The target was AVIToxin-VAR1 from Varanus varius: AVITGACDKDLQCGEGMCCAVSLWIRSIRICTPLGSSGEDCHPLSHKVPFDGQRKHHTCPCLPNLVCGQTSPGKYKCLPEFKNVF

The starting antibody Fv, numbered sequentially along each chain, was: VH: QVQLQQSGPRLVRPSQTLSLTCAISGDSISSGISVWSWIRQSPSRGLEWLGRTVIRSSVSNDYAVSVKSRITVNPDTSRNQFTLQLNSVTPEDTALYYCARTSLESAGDAFDYWGQGTLVTVSS VL: QSALTQPASVSGSPGQSITISCTGTSSTVEYLRYVTWYQQHPDKAPKVLLYYASRRPSGVSSRFSGSKSGNTASLTISGLQAEDQADYHCSSVDSSGQLVFGGGTKLTVL

Computed backbone of the complex, before any changes:
Amino acid sequence: AVITGACDKDLQCGEGMCCAVSLWIRSIRICTPLGSSGEDCHPLSHKVPFDGQRKHHTCPCLPNLVCGQTSPGKYKCLPEFKNVF
Amino acid sequence: QVQLQQSGPRLVRPSQTLSLTCAISGDSISSGISVWSWIRQSPSRGLEWLGRTVIRSSVSNDYAVSVKSRITVNPDTSRNQFTLQLNSVTPEDTALYYCARTSLESAGDAFDYWGQGTLVTVSS
Amino acid sequence: QSALTQPASVSGSPGQSITISCTGTSSTVEYLRYVTWYQQHPDKAPKVLLYYASRRPSGVSSRFSGSKSGNTASLTISGLQAEDQADYHCSSVDSSGQLVFGGGTKLTVL
């Protein structure tokens, strides 16, 4: 069944969510919204569903956004068409 | 449906220990999906999270850095309640104290149920 | 010094829209997507209005909406009503994983 709280795998979460490490209680994973434009993302956590257990507190970006580097060590969800249209 | 009922003294002398109890109905302290916190509110500092307890496979506690050396939060599964102990209080600990819940079944870190509040004055 | 900065007060007339800001500091600016907004009437505990910056729990009026941009999360109240007169608080995590609150904003409805 789809759940909105504590989870083990992305498929347990509803649309637009992934199973990520809770910032509040780092020993658990919790269904977390996908990243919208300008939000932090992790370059190694880009798949939904993630194979294995996600070790990050951020989810991948929403569809049509990419996780791009904005400065050294900083990644954010950016529009796929940032330089076009 | 979930209710948090607080109890404890309203006046505590400096250097003593402030002790408060939060009784839970409509949920279980040991559910593994609810996180139980103490929060206080004062005019000078506003709302401050103090600490939390959650029981999953074992008891897991964490405390705010500002009070970590003086605070203990303990669950009591037999009475379905949790307590706050704050040692060595000073007048700066005078505040309205709340217990509150976060549900791990719900998204976010929001405190969705709160106790009624206990105004604790630290004074000679 | 709060890790989240709110204006001390805002005011508005019935029917208008108002916005309350919650500005991140160096320890919180990267966590504004986790902002929770609370409404607190006198002598009452806070009540959740929004979580994850913009999501509204069941039972909360659609007049309350949230957004974030740059270093600031915002709560907007449209169609202002007398009962909206209250204190409003934002919260999030900081860089050390601690839960923090803004200083609070008193909303006065004229």
């Amino acid at each position: 069944a789809v759940i909105t709280g504590a989870c083990d795998k992305d498929l347990q979460c509803g649309e637009g969510m992934c199973c990520a490490v809770s910032l509040w209680i780092r020993s658990i994973r919790i269904c977390t919204p996908l990243g919208s434009s300008g939000e932090d993302c992790h370059p190694l956590s880009h798949k939904v569903p993630f194979d294995g257990q996600r070790k990050h507190h951020t989810c991948p970006c929403l569809p049509n956004l990419v996780c791009g580097q904005t400065s050294p060590g900083k990644y954010k969800c950016l529009p796929e068409f940032k330089n076009v249209f | 449906q979930v209710q948090l009922q607080q109890s404890g003294p309203r006046l505590v002398r400096p250097s003593q220990t402030l002790s408060l109890t939060c009784a839970i109905s409509g949920d279980s302290i040991s559910s593994g999906i609810s996180v139980w916190s103490w929060i206080r509110q004062s005019p000078s500092r506003g709302l401050e999270w103090l600490g939390r307890t959650v029981i999953r496979s074992s008891v897991s506690n964490d405390y705010a850095v500002s009070v970590k050396s003086r605070i203990t939060v303990n669950p009591d599964t037999s009475r379905n309640q949790f307590t706050l102990q704050l040692n060595s209080v000073t007048p700066e600990d005078t505040a309205l104290y709340y217990c509150a819940r976060t549900s791990l079944e719900s998204a976010g870190d929001a405190f969705d149920y709160w106790g009624q509040g206990t105004l604790v004055t630290v004074s000679s | 010094q709060s890790a989240l900065t709110q204006p001390a007060s805002v005011s508005g007339s019935p029917g208008q829209s108002i916005t309350i800001s919650c500005t991140g500091t160096s320890s919180t600016v990267e966590y504004l997507r986790y902002v929770t907004w609370y409404q607190q009437h006198p002598d009452k505990a806070p009540k959740v209005l929004l979580y994850y910056a913009s999501r509204r729990p069941s039972g909360v009026s659609s007049r309350f909406s949230g957004s974030k941009s740059g270093n600031t999360a915002s709560l907007t109240i449209s169609g202002l009503q007398a009962e909206d007169q209250a204190d409003y608080h934002c919260s999030s995590v900081d860089s050390s994983g601690q839960l923090v609150f803004g200083g609070g904003t008193k909303l006065t409805v004229l």

All structures and binding effects described here were predicted by computer, not measured in a laboratory.

Trial 1 changed A to S at position 107 of VH, in CDR-H3, and the variant was probably a poorer predicted binder than the start. Serine added a hydroxyl to a small side chain, but neither design could be placed reliably on the target, so no contact explained the result. The start remained the incumbent.

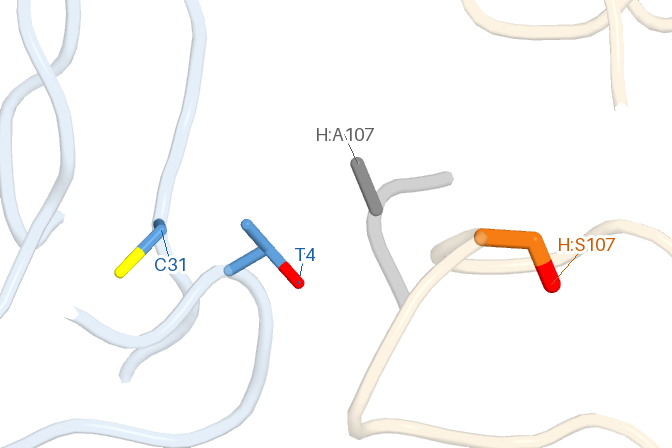
A to S at VH position 107 is shown with the old side chain gray, the new one orange, and target T4 and C31 blue. Each close-up shows one of several predicted models, with close polar atoms joined by dashes; the text counts only contacts that most of the models share.

Trial 2 combined E to Y at position 105 and S to T at position 106 of VH with V to M at position 93 of VL, and scored about level with the incumbent. The changes added bulk to CDR-H3 and CDR-L3 and removed a negative charge. The binding arrangement stayed uncertain, and none was kept.

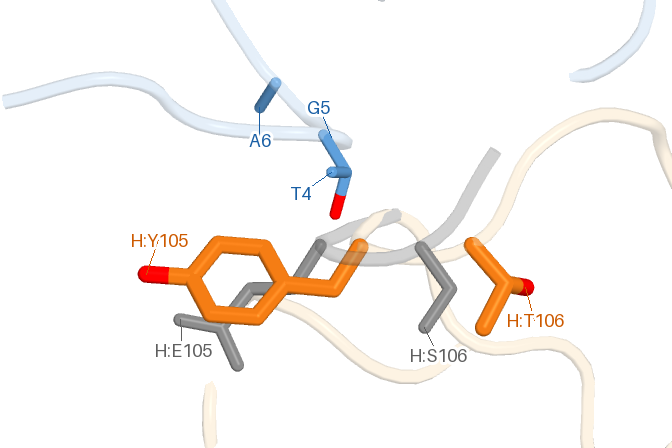
E to Y at VH position 105 and S to T at VH position 106 are shown with target T4, G5 and A6.

Trial 3 changed A to P at position 107 of VH, along with G to S at position 97 and L to R at position 99 of VL. Predicted binding was essentially unchanged. A more constrained CDR-H3 and a more polar CDR-L3 still gave no dependable complex to interpret, and the start was retained.

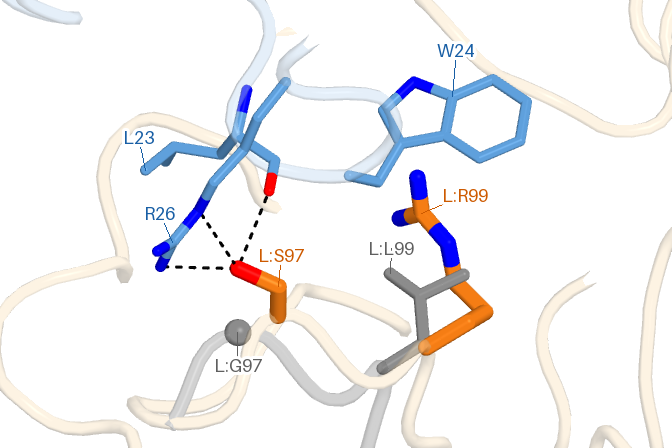
G to S at VL position 97 and L to R at VL position 99 are shown with target L23, W24 and R26.

Trial 4 changed S to E at position 60 of VH, along with R to K at position 33 and G to S at position 97 of VL. The variant was a better predicted binder and became the incumbent. It also had a defined position on the target. In CDR-H2, VH E60 hydrogen-bonded to target S27. In CDR-L1, VL K33 lay against target E39, formed a salt bridge with it and donated a hydrogen bond to the backbone of target P33. In CDR-L3, VL S97 hydrogen-bonded to target R26 and the backbone of target L23.

Each new side chain thus had a suitable polar partner, but the gain belonged to the set. VL S97 had also been present in trial 3, where a different combination brought no improvement.

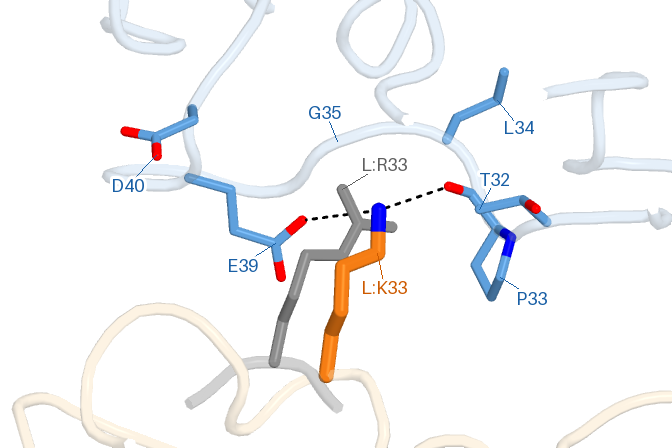
R to K at VL position 33 is shown with target P33, L34, E39 and D40.

Trial 5 reversed one of those changes, with K to R at position 33 of VL, and scored about the same as the incumbent. Arginine preserved the salt bridge to target E39 and the bond to the backbone of target P33, and added one to the backbone of target L34. Elsewhere, contacts were both gained and lost. Either positive side chain appeared to serve in this background, and lysine stayed.

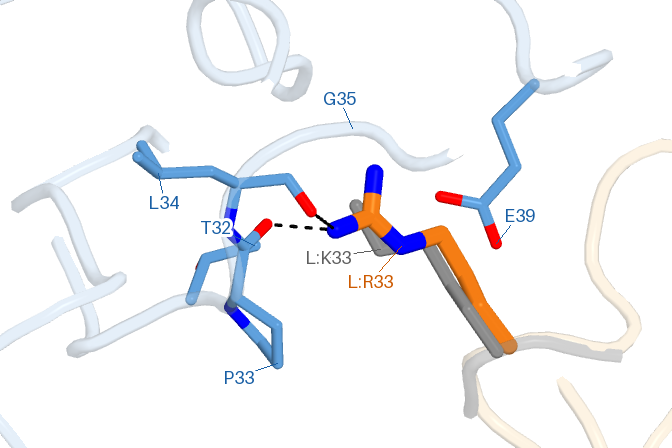
K to R at VL position 33 is shown with target P33, L34 and E39.

Trial 6 made three VH changes: V to F at position 35, R to V at position 52 and E to Y at position 105. The result was a comparable predicted binder and was not kept. In CDR-H1, VH F35 reached beyond target W24 and I25 to target A6, I28 and I30. In CDR-H2, VH V52 still touched target W24 and I25 but lacked arginine's hydrogen bond to the W24 backbone, while VH Y105 only grazed target T4. The antibody shifted, and VH L104 lost its backbone bond to target A6. The added nonpolar contact may have been offset by these losses.

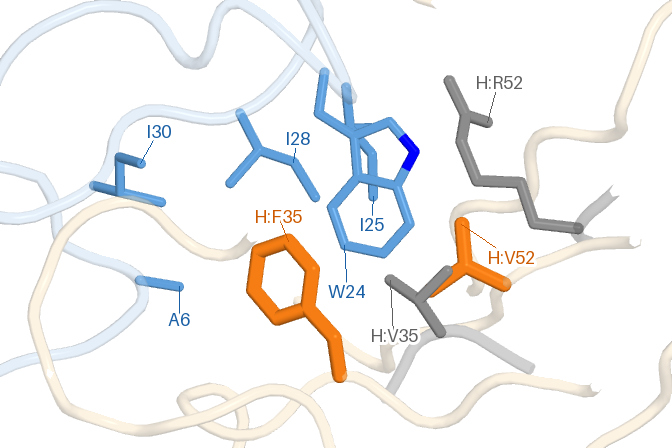
V to F at VH position 35 and R to V at VH position 52 are shown with target A6, W24, I25, I28 and I30.

Trial 7, S to W at position 97 of VL, scored below the incumbent. Tryptophan rested against target L23 and H57 but gave up serine's hydrogen bonds to target R26 and the L23 backbone. A larger contact surface apparently did not repay the loss of those polar links.

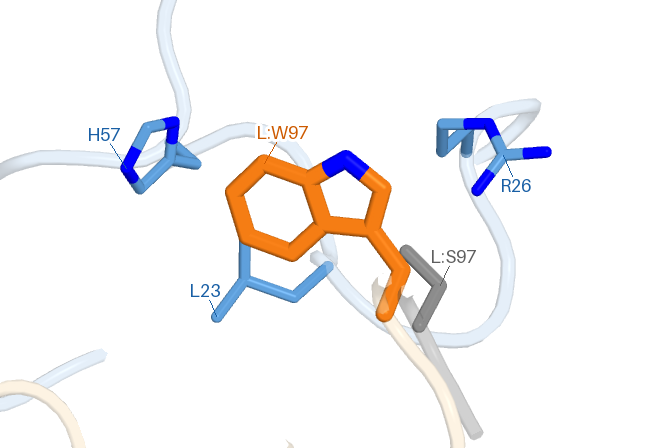
S to W at VL position 97 is shown with target L23, R26 and H57.

Trial 8 changed S to M at position 97 of VL and gave a poorer predicted binder. Methionine touched target L23 but made neither of serine's hydrogen bonds. Since a flexible chain and a rigid ring both fell short, the likely lesson was that this site favored a small hydroxyl-bearing residue, able both to donate and to accept hydrogen bonds.

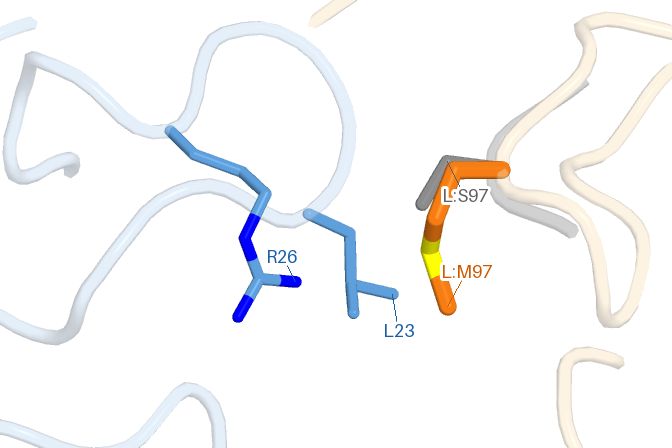
S to M at VL position 97 is shown with target L23 and R26.

Trial 9 joined E to L at position 105 and S to H at position 106 of VH with S to F at position 97 of VL. It scored below the incumbent, and the complex could no longer be modelled reliably. The two original VH residues had only brushed the target, whereas VL S97 had been hydrogen-bonded to it. Losing that serine was a plausible cause given trials 7 and 8, although this trial did not isolate it.

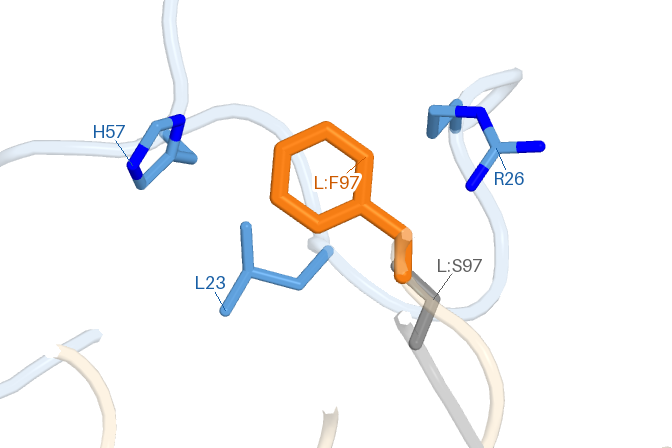
S to F at VL position 97 is shown with target L23, R26 and H57.

Trial 10 changed R to M at position 52, E to N at position 60 and F to L at position 111, all in VH, and produced a poorer predicted binder. In the incumbent, VH R52 lay against target W24 and I25 and bonded to the W24 backbone, VH E60 bonded to target S27, and VH F111 lightly touched target W24. The variant had no trustworthy placement. Disturbing several contacts with one target loop may have been too much, but the changes could not be judged separately.

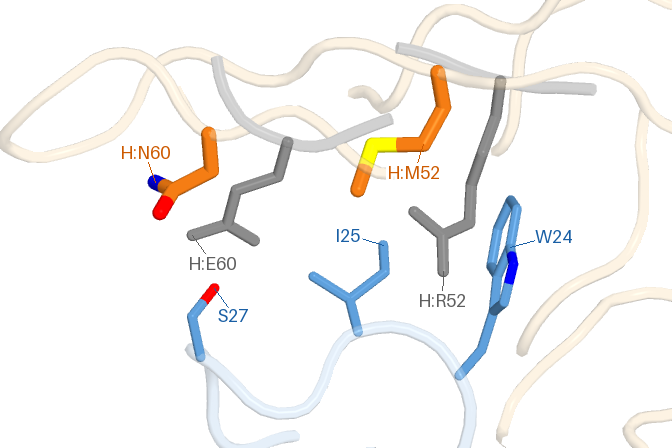
R to M at VH position 52 and E to N at VH position 60 are shown with target W24, I25 and S27.

Trial 11 changed Y to V at position 34 of VL, in CDR-L1, and scored below the incumbent. Valine still met target L23, as tyrosine had, but the antibody moved. CDR-H3 gained contacts, while VL K33 lost its salt bridge to target E39 and VL Y52 lost its hydrogen bond to the backbone of target C31. The large ring may have held VL where its neighbors could make those interactions.

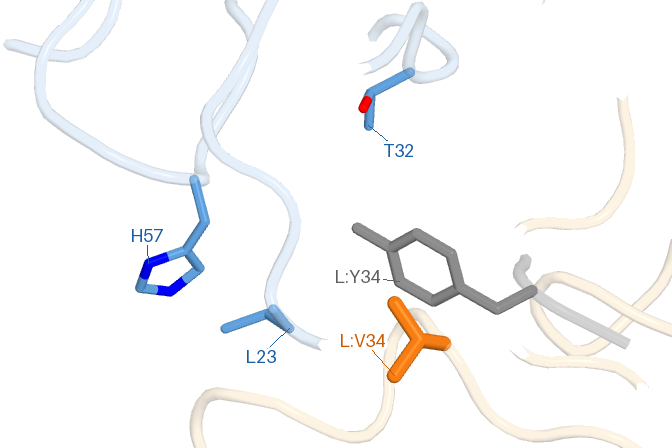
Y to V at VL position 34 is shown with target L23, T32 and H57.

Trial 12, V to L at position 54 of VH, gave a better predicted binder, which became the incumbent. Valine at this CDR-H2 position had made no consistent contact, and leucine, one carbon longer, just reached target I25. Pairing two aliphatic side chains made chemical sense, although so faint a contact did not fully explain the gain.

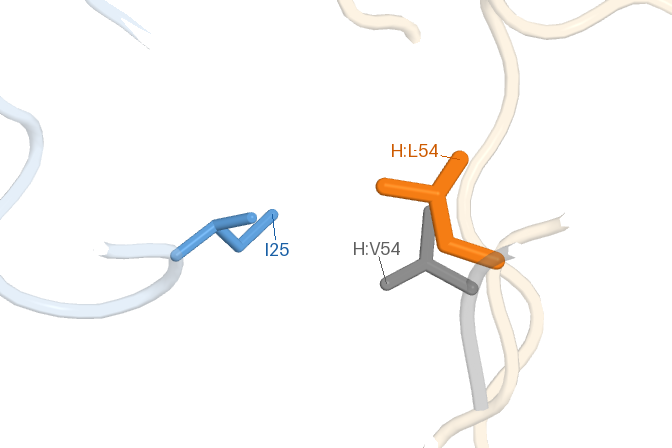
V to L at VH position 54 is shown with target I25.

Trial 13 changed S to R at position 106 of VH and scored on a par with the new incumbent. Like serine, arginine only skimmed target T4 and G5, adding a slight touch on target I30. Its charge found no partner, which suggested a tolerant position at the edge of the interface. Serine was retained.

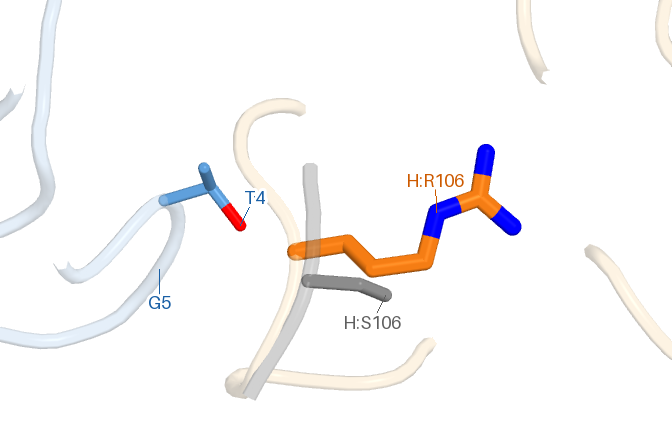
S to R at VH position 106 is shown with target T4 and G5.

Trial 14 repeated K to R at position 33 of VL, now with VH L54 present, and the variant was a poorer predicted binder. Arginine kept the salt bridge to target E39 and the bond to the backbone of target P33, but lacked the close packing against P33 that lysine had in this incumbent. That difference might have mattered, although other contacts changed too. Read beside trial 5, the result showed that one change could fare differently in closely related designs.

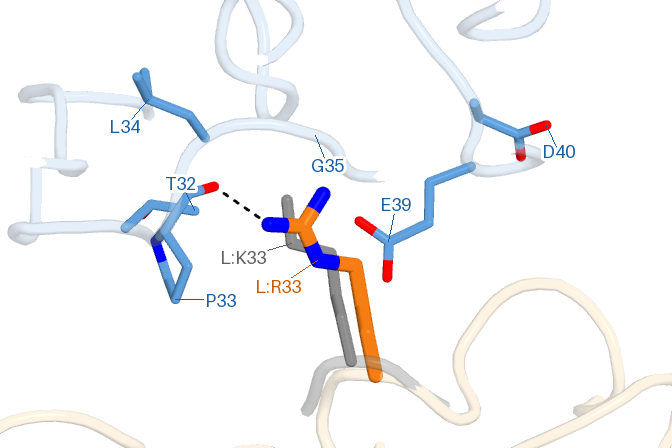
K to R at VL position 33 is shown with target T32, P33, E39 and D40.

Trial 15 changed Y to S at position 52 of VL, in CDR-L2, and scored below the incumbent. Serine stayed in contact with target P33, but tyrosine's hydrogen bond to the backbone of target C31 disappeared. Both residues carried a hydroxyl, so the likely difference was reach: tyrosine held its hydroxyl at the far end of a ring. New CDR-H3 backbone bonds to target T4 and G5 apparently did not compensate.

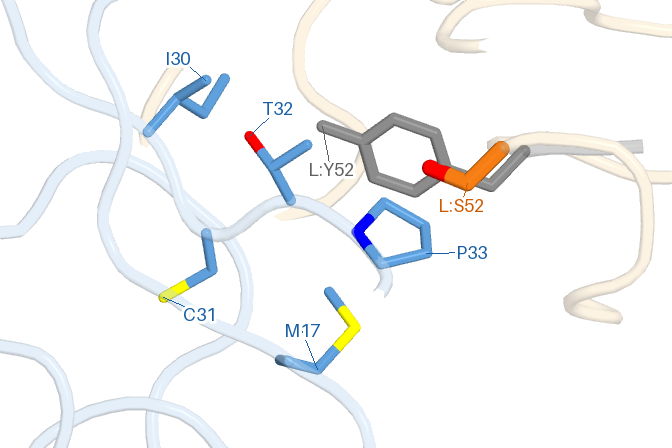
Y to S at VL position 52 is shown with target M17, C31 and P33.

Trial 16 changed A to P at position 107 of VH, scored above the incumbent and replaced it. Alanine had scarcely reached target T4, whereas the proline ring sat against it. Elsewhere, VL R55 gained contact with target P33 and VL K68 lost a hydrogen bond to target S36. Proline may have helped by filling space and restricting the motion of CDR-H3. It had brought no evident gain in trial 3, but there it came with other changes and without a settled interface.

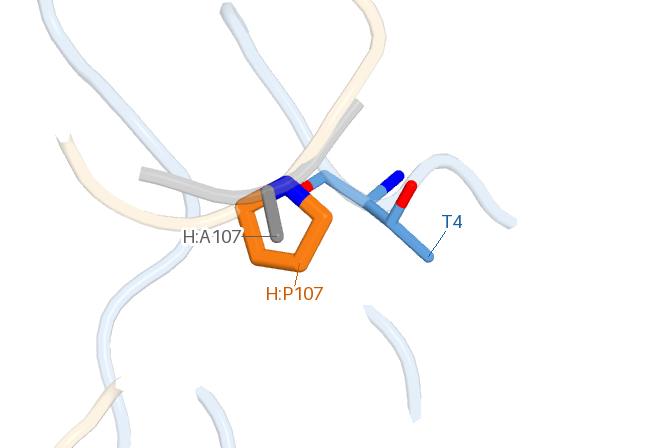
A to P at VH position 107 is shown with target T4.

The best design overall was the one from trial 16: VH: QVQLQQSGPRLVRPSQTLSLTCAISGDSISSGISVWSWIRQSPSRGLEWLGRTLIRSSVENDYAVSVKSRITVNPDTSRNQFTLQLNSVTPEDTALYYCARTSLESPGDAFDYWGQGTLVTVSS VL: QSALTQPASVSGSPGQSITISCTGTSSTVEYLKYVTWYQQHPDKAPKVLLYYASRRPSGVSSRFSGSKSGNTASLTISGLQAEDQADYHCSSVDSSSQLVFGGGTKLTVL

It carried L54, E60 and P107 in VH, and K33 and S97 in VL. It was a far better predicted binder than the start, although confidence in its modelled interface was only moderate.

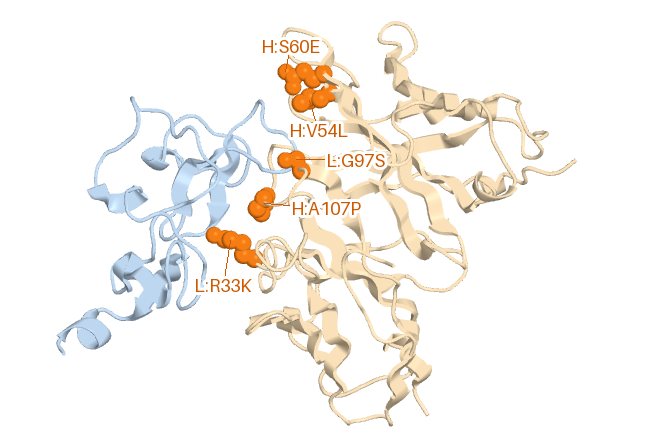
The final complex is shown with the target pale blue, the binder pale orange and the side chains that differ from the start as orange spheres.

The predictions favored a binder that surrounded the hydrophobic target residues L23, W24 and I25 with nonpolar surface. VL Y31, Y34 and V93 met target L23, while VH V35, W49, R52 and F111 and VL L99 gathered around target W24. Hydrogen bonds secured the same loop, through a small serine at VL 97 and the longer charged side chains of VH R52, R56 and E60. Beyond that loop, the preferred choices were lysine at VL 33 opposite target E39, tyrosine at VL 52 to reach the backbone of target C31, and proline at VH 107 against target T4. Leucine was also preferred to valine at VH 54, despite making little contact.

The predictions argued against bulky hydrophobic residues at VL 97, against shortening the tyrosines at VL 34 and 52, and against replacing VH R52, E60 and F111 together. Added nonpolar contact was favored when it was modest and preserved the central hydrogen bonds.